Designing a minibinder against a Bacillota N-acetyltransferase

The target is an N-acetyltransferase from Bacillota: MIRKFEACDIEQVMRIWVKGNIEAHDFIPREYWEAHIPVVREQLLQAEAYVYETDGEIQGFIGMQGDYLAGIFVEKQSRSRGIGKQLLHYVKNIHSVLSLNVYQKNRRAVKFYQQEGFSVVSEDMDEATGQMDYTMSWNSRNCTMI

The starting binder: VRARRYVRGFFGGLFYDIPADLYDLIIQYGAAIMRGASRRRIRRLKREIMRLAREYDLDEEALERFLERLQ

Co-folded model of the target and the binder:
Amino acid sequence: MIRKFEACDIEQVMRIWVKGNIEAHDFIPREYWEAHIPVVREQLLQAEAYVYETDGEIQGFIGMQGDYLAGIFVEKQSRSRGIGKQLLHYVKNIHSVLSLNVYQKNRRAVKFYQQEGFSVVSEDMDEATGQMDYTMSWNSRNCTMI
Amino acid sequence: VRARRYVRGFFGGLFYDIPADLYDLIIQYGAAIMRGASRRRIRRLKREIMRLAREYDLDEEALERFLERLQ
């Protein structure tokens, strides 16, 4: 079941955020993600976010800033159940345009977003990590009918 | 160096498209507090953050409140 994020979820969500980023980004030192914990925690408490919950257990979440998709995070043991797609579908019903950044070496995430109708619109280097990223976008009216 | 001098905050709560050098200092400030760094180091980081915020003409009161919540 998908519901709005609440402040009481913060500890479960931060665990998912930390573990998810470390696992997805073996090309970036884990210390990078750990250093971000305090700032991300405060940003998340003020953000538009939604959680996927089953029996009181949060299995994933999605965070937004306006039309910017800050990330989708799913517990490793809960993957392959379509939770990421369900979270993304939830925000697609709220937003008509979405944009995001994703590291190019995070190939699973790039593939997921492409399969979900996102297109690469630019690429640049993230100077903090020295890693190339993509900017990707999605639009609810991006259905080609000629 | 990237053509754009801004980095989106991870969830963007305080400032959209925060300049990269300011964002890095804010991350260092939060990490220093988390590690229990000296009060002198934390105060120096805060001063530098607020100096850059003024230089970039950002909302200093909003930023200072955000930094206080990190403590």
């Amino acid at each position: 079941m998908i519901r709005k994020f609440e402040a009481c979820d913060i500890e479960q969500v931060m665990r998912i955020w930390v573990k998810g980023n470390i696992e997805a980004h073996d090309f970036i030192p884990r210390e990078y993600w750990e250093a971000h914990i305090p700032v991300v925690r405060e940003q998340l408490l003020q953000a538009e976010a939604y959680v996927y919950e089953t029996d009181g257990e949060i299995q994933g979440f999605i965070g937004m800033q306006g039309d910017y998709l800050a990330g989708i995070f799913v517990e490793k043991q809960s993957r392959s159940r379509g939770i990421g797609k369900q979270l993304l579908h939830y925000v697609k019903n709220i937003h008509s345009v979405l944009s995001l950044n994703v590291y190019q070496k995070n190939r699973r995430a790039v593939k997921f977003y492409q399969q979900e109708g996102f297109s690469v619109v630019s690429e640049d280097m993230d100077e903090a990590t020295g890693q190339m990223d993509y900017t990707m976008s999605w639009n609810s009216r991006n259905c080609t009918m000629i | 160096v990237r053509a754009r001098r801004y980095v989106r905050g991870f969830f963007g709560g305080l400032f959209y498209d925060i300049p990269a050098d300011l964002y890095d200092l804010i991350i260092q400030y939060g990490a220093a507090i988390m590690r229990g760094a000296s009060r002198r180091r934390i105060r120096r980081l805060k001063r530098e953050i607020m100096r850059l915020a003024r230089e970039y003409d950002l909302d200093e009161e909003a930023l200072e409140r955000f930094l206080e919540r990190l403590q």

All structures and binding effects here are computed predictions, not measurements.

1. Problem: What happens when the binder has asparagine in place of Arg2, tyrosine in place of Arg8 and leucine in place of Arg69? On the target, these arginines respectively graze Asp124, lean on Tyr68 and form a salt bridge with Glu42. Solution: The variant is predicted to bind worse, so the starting design remains the incumbent. The binder shifts, Asn2 and Tyr8 lack stable contacts, and Leu69 meets target Glu42 without the salt bridge. The lost positive charges may matter.

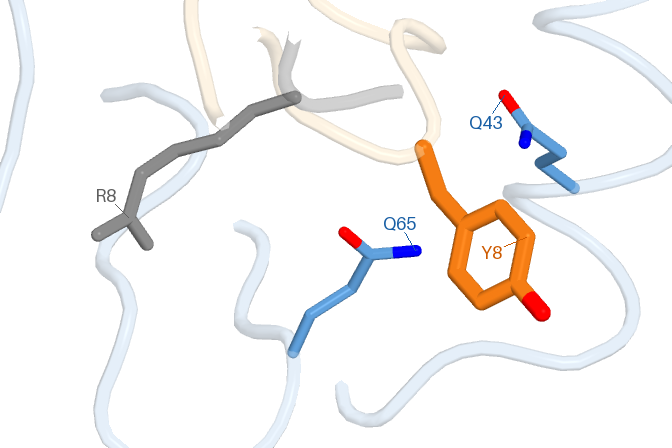
Tyrosine (orange) in place of Arg8 (gray) near target Gln43 and Gln65 (blue), with the old binder overlaid on the new pose. Each close-up shows one of several predicted models, with close polar atoms joined by dashes; the description keeps to bonds found in a majority of the models.

2. Problem: What about leucine in place of both Phe10 and Tyr16, and serine in place of Phe11? Phe10 touches target Trp17 and Phe73, Phe11 nestles among target Val40, Gln43, Leu44, Gly63 and Ala70, and Tyr16 has no lasting partner. Solution: Predicted binding is about the same, and the incumbent stays. Ser11 makes little contact, but the binder shifts and Leu10 finds target Leu44 and Ala70, perhaps compensating.

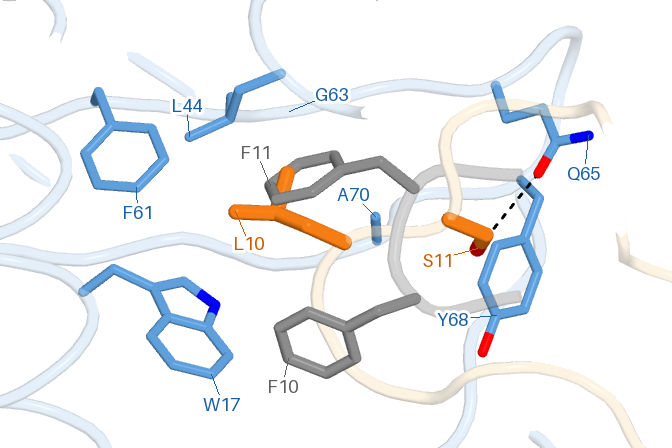
Leucine and serine in place of Phe10 and Phe11, near target Trp17, Leu44 and Ala70.

3. Problem: How do aspartate in place of Gly9, tyrosine in place of Gly12 and histidine in place of Arg69 fare? Both glycines skim target Gln43 and Gln65, while Arg69 pairs with target Glu42. Solution: They are predicted to diminish binding and are dropped. Tyr12 gains a backbone hydrogen bond to target Gln65, but His69 trades the salt bridge for a hydrogen bond, possibly a poor exchange.

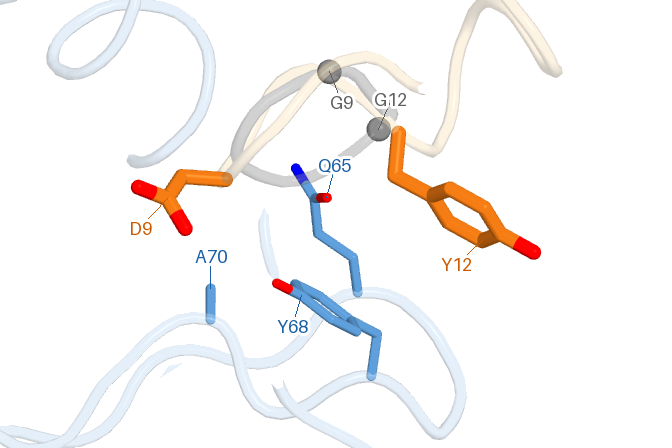
Aspartate and tyrosine in place of Gly9 and Gly12, overlaid near target Gln65, Tyr68 and Ala70.

4. Problem: What comes of leucine in place of Ala3 and alanine in place of Leu70? Ala3 brushes target Asp124, while Leu70, on the third helix, covers target Pro38, Val39 and Glu42. Solution: This variant is predicted to bind far more weakly and is discarded. Leu3 makes no stable contact and Ala70 reaches only target Pro38, probably leaving a hydrophobic patch underfilled.

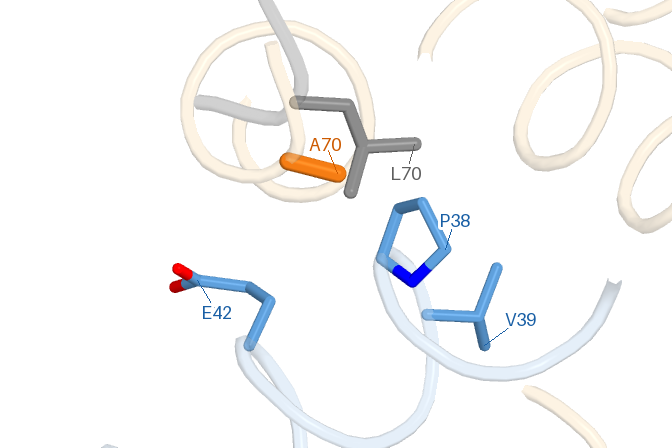
Alanine in place of Leu70, near target Pro38, Val39 and Glu42.

5. Problem: What if alanine in place of Leu70 comes with isoleucine in place of Phe10 and tyrosine in place of Phe11? The old residues' target partners include Val39, Trp17 and Leu44, respectively. Solution: The combination is predicted to bind worse, so the incumbent stands. Ile10 reaches target His36, but Tyr11 retains only target Val40 and Gln43, and Ala70 makes scant contact. Thinner packing may be responsible.

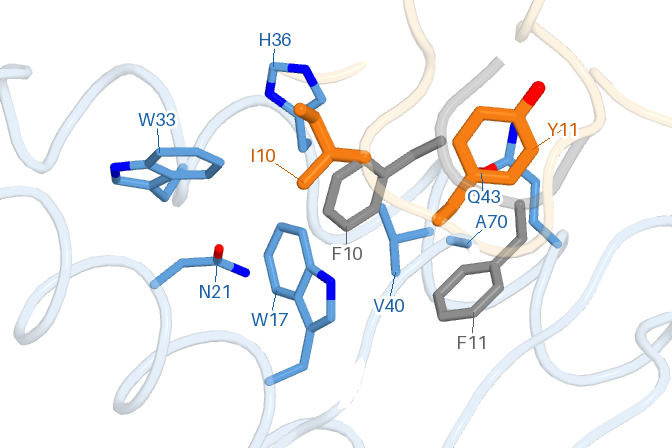
Isoleucine and tyrosine in place of Phe10 and Phe11, near target Trp17, His36, Val40 and Gln43.

6. Problem: What do arginine in place of Val1 and phenylalanine in place of Ile27 do? Val1 has no regular partner, while Ile27, on the first helix, sits against target Ala35, His36 and Val39. Solution: They are predicted to diminish binding sharply and are dropped. The binder cannot be placed reliably, though one guess is that the ring crowds a snug site.

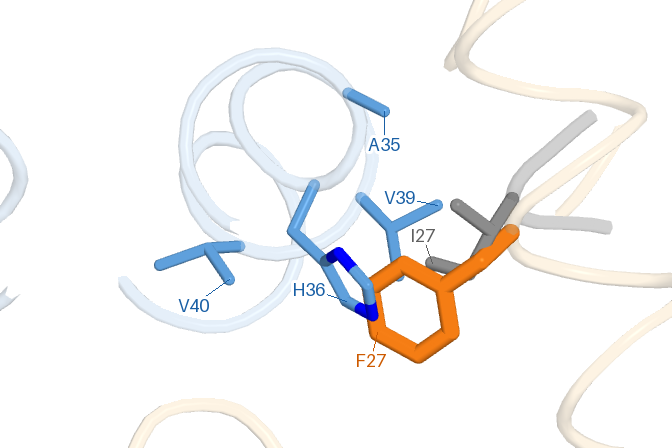
Phenylalanine in place of Ile27, near target Ala35, His36 and Val39.

7. Problem: How about methionine in place of Gly9 and glutamine in place of Ala20? Gly9, on the first strand, skims target Gln43 and Gln65, and Ala20 lacks a stable contact. Solution: The variant is predicted to bind more tightly and becomes the incumbent. In a shifted pose, Met9 rests on target Gln43, Phe10 gains target Gln46, and Gln20 grazes target Ala128. The added packing plausibly helps, though neither mutation is tested alone.

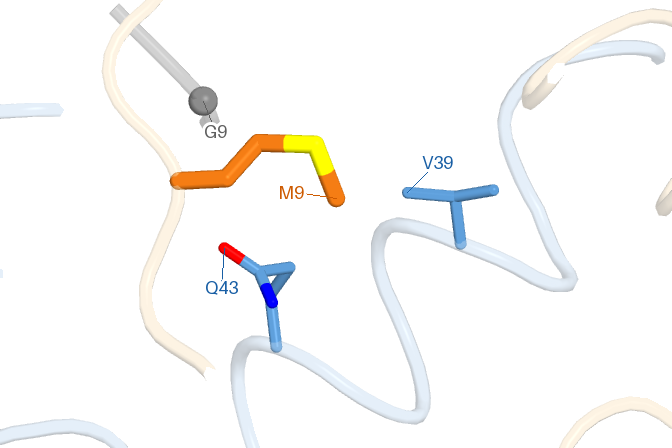
Methionine in place of Gly9, overlaid near target Val39 and Gln43.

8. Problem: What follows from asparagine in place of Arg2 and tyrosine in place of Ile26? The old residues lightly touch target Asp124 and Val39, respectively. Solution: This pair is predicted to bind far worse and is set aside. No dependable pose emerges, so contacts cannot explain the loss.

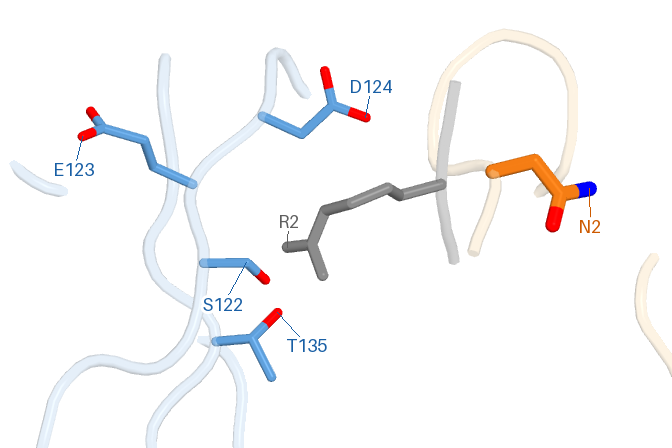
Asparagine in place of Arg2, near target Glu123 and Asp124.

9. Problem: What about alanine back in place of Gln20, with arginine in place of Ile27? Gln20 grazes target Ala128, and Ile27 covers target Ala35, His36 and Val39. Solution: The variant is predicted to bind much more weakly, and the incumbent holds. Its pose is uncertain, but a long, charged side chain likely suits this largely nonpolar patch poorly.

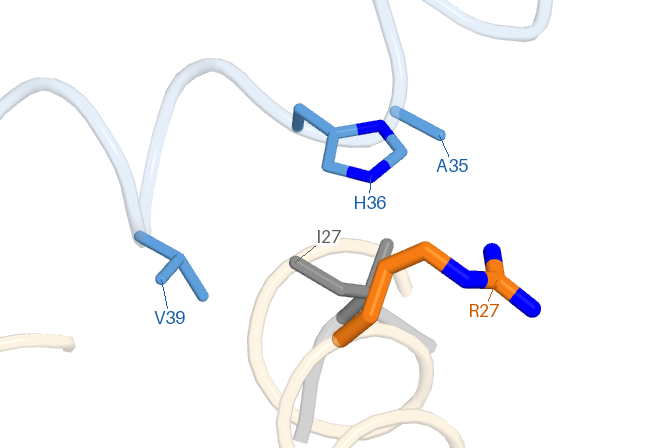
Arginine in place of Ile27, near target Ala35, His36 and Val39.

10. Problem: How do arginine in place of Val1, histidine in place of Met9 and valine in place of Ile26 perform? Met9 rests on target Gln43, while Val1 and Ile26 brush target Asp124 and Val39. Solution: They are predicted to diminish binding greatly and are not kept. His9 turns to target Gln65 and Tyr68, while binder Phe15 loses target Gln65 and Gly66. The shifted pose may cost more than it gains.

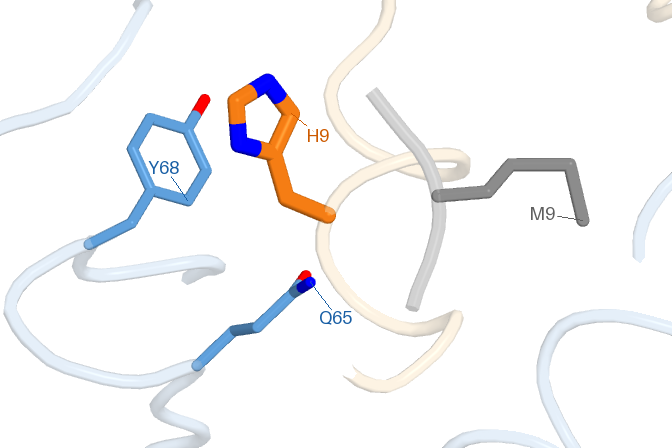
Histidine in place of Met9, overlaid near target Gln65 and Tyr68.

11. Problem: What results from tryptophan in place of Phe15, histidine in place of Tyr23 and serine in place of Asp24? Phe15, on the second strand, touches target Gln65 and Gly66, Tyr23 leans on target His36, and Asp24 has no firm partner. Solution: Together they are predicted to boost binding, giving a new incumbent. Trp15 keeps target Gln65, His23 only skims target His36, and binder Gln20 gains a hydrogen bond to target Asp126. That bond may contribute, but no single mutation can be credited.

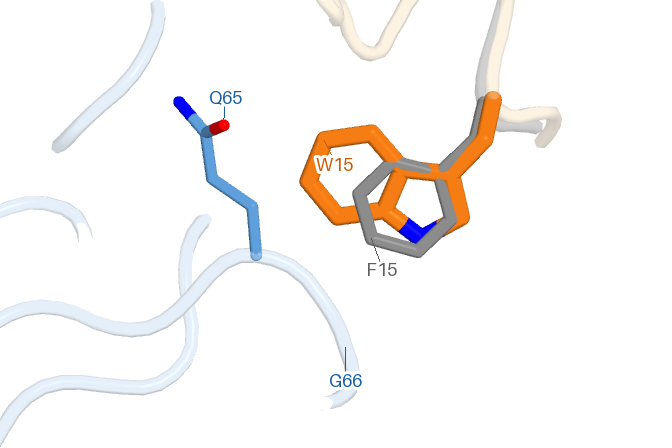
Tryptophan in place of Phe15, near target Gln65 and Gly66.

12. Problem: What if the first helix has isoleucine in place of Met34 and methionine in place of Arg35? Met34 lies against target Pro38, and Arg35 brushes target Glu31 and Ala35. Solution: The design is predicted to bind far worse and is dropped. Ile34 still meets target Pro38, while Met35 has no stable partner. These small contact changes leave the large loss unexplained.

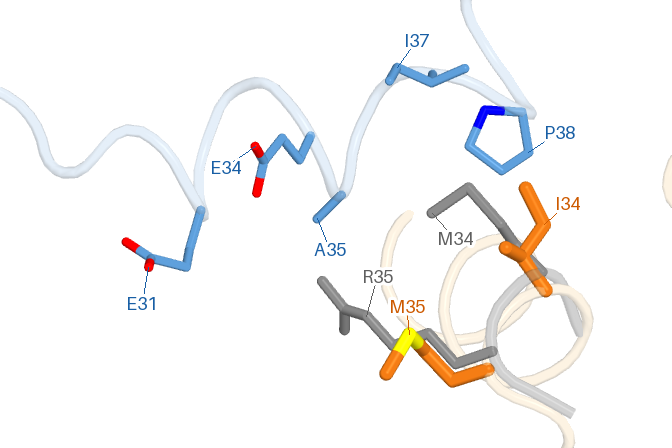
Isoleucine and methionine in place of Met34 and Arg35, near target Glu31, Ala35 and Pro38.

13. Problem: What do threonine in place of Phe10 and glycine in place of Phe66 bring? Phe10 touches target Gln46 and makes a backbone hydrogen bond to target Gln43, while Phe66 lies on target Glu42. Solution: They are predicted to diminish binding steeply, so the incumbent remains. Thr10 preserves those contacts but Gly66 loses its own, suggesting a cost from the missing ring or a floppier helix.

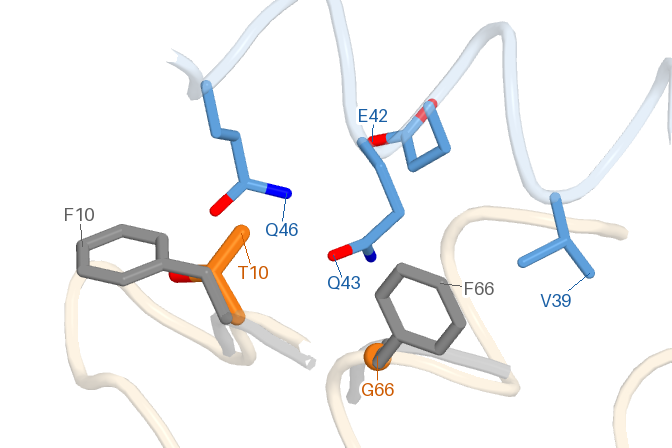
Threonine and glycine in place of Phe10 and Phe66, near target Glu42, Gln43 and Gln46.

14. Problem: How about leucine in place of Arg5 and tyrosine in place of Phe66? Arg5, in a loop, forms salt bridges with target Asp126 and Asp133, and Phe66 touches target Glu42. Solution: The variant is predicted to bind far more weakly and is discarded. Its placement is unreliable. Leucine's inability to pair with acids is a plausible cause, though the added hydroxyl could also matter.

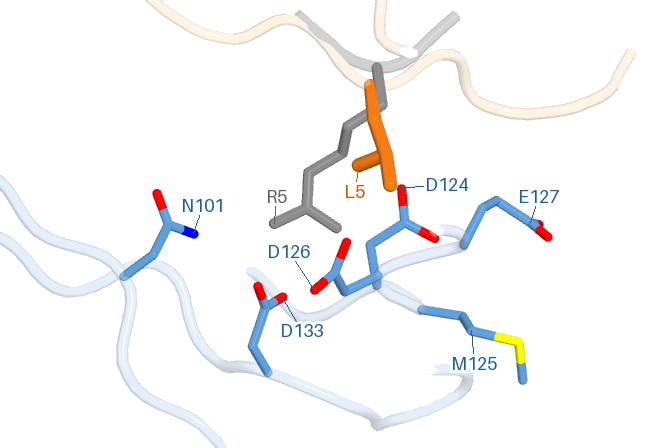
Leucine in place of Arg5, overlaid on the earlier pose near target Asp126 and Asp133.

15. Problem: What happens with serine in place of Ala3 and arginine in place of Leu14? Neither old residue, one in a loop and one on the second strand, consistently touches the target. Solution: The variant is predicted to bind better and takes over as incumbent. The new residues also lack stable partners, so contacts do not explain the gain.

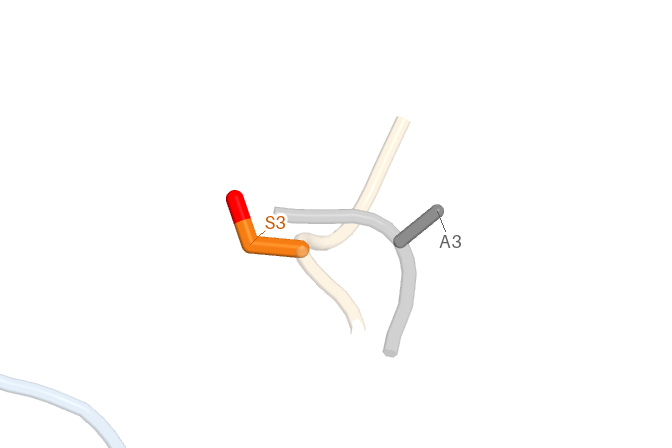
Serine in place of Ala3, with no target residue close enough to draw.

16. Problem: What about histidine in place of Arg2, threonine in place of Ile27 and lysine in place of Ala31? Arg2 grazes target Glu127, Ile27 covers target Ala35, His36 and Val39, and Ala31 meets target Ala35. Solution: This design is predicted to bind much worse and is not kept. Lys31 retains its contact, but Thr27 loses target Val39 and binder Gln20 loses its hydrogen bond. Smaller, polar threonine may fill the site poorly.

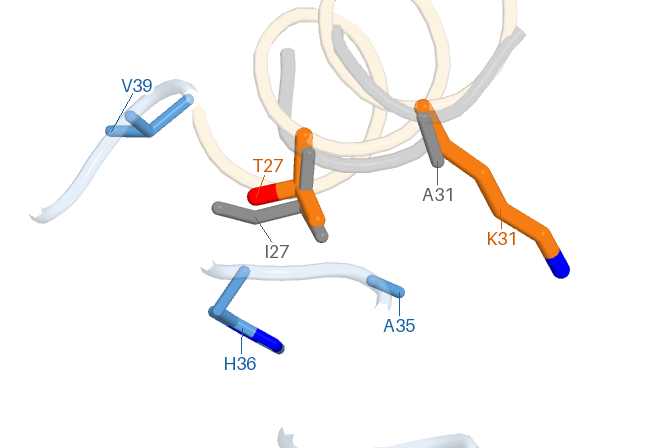
Threonine and lysine in place of Ile27 and Ala31, near target Ala35, His36 and Val39.

The best design combines the mutations of variants 7, 11 and 15 and is predicted to bind far more tightly than the start, with a confidently modelled interface: VRSRRYVRMFFGGRWYDIPQDLHSLIIQYGAAIMRGASRRRIRRLKREIMRLAREYDLDEEALERFLERLQ

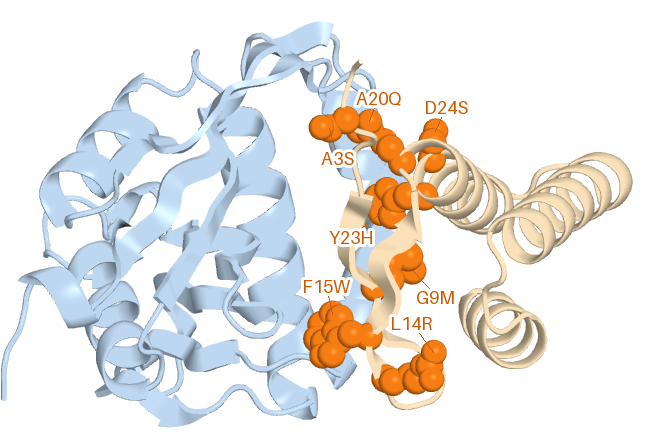
The final complex, with the target pale blue, the binder pale orange and mutated side chains as orange spheres.

The predictions favor a binder that covers the target's helical surface from Ala35 to Glu42 with nonpolar side chains: Ile27, Ala31, Met34, Phe66 and Leu70. They also favor arginines facing acids, with binder Arg5 at target Asp126 and Asp133, and binder Arg69 at target Glu42. On the binder's strands, the large Met9, Phe10 and Trp15 lie against target Gln43, Gln46 and Gln65, while the binder's polar Gln20 hydrogen-bonds to target Asp126.

Since mutations always come in groups, the cautions are inferences. The predictions disfavor aromatic, charged or polar replacements for binder Ile27, shrinking Phe66 or Leu70, and removing the charge of Arg5 or Arg69.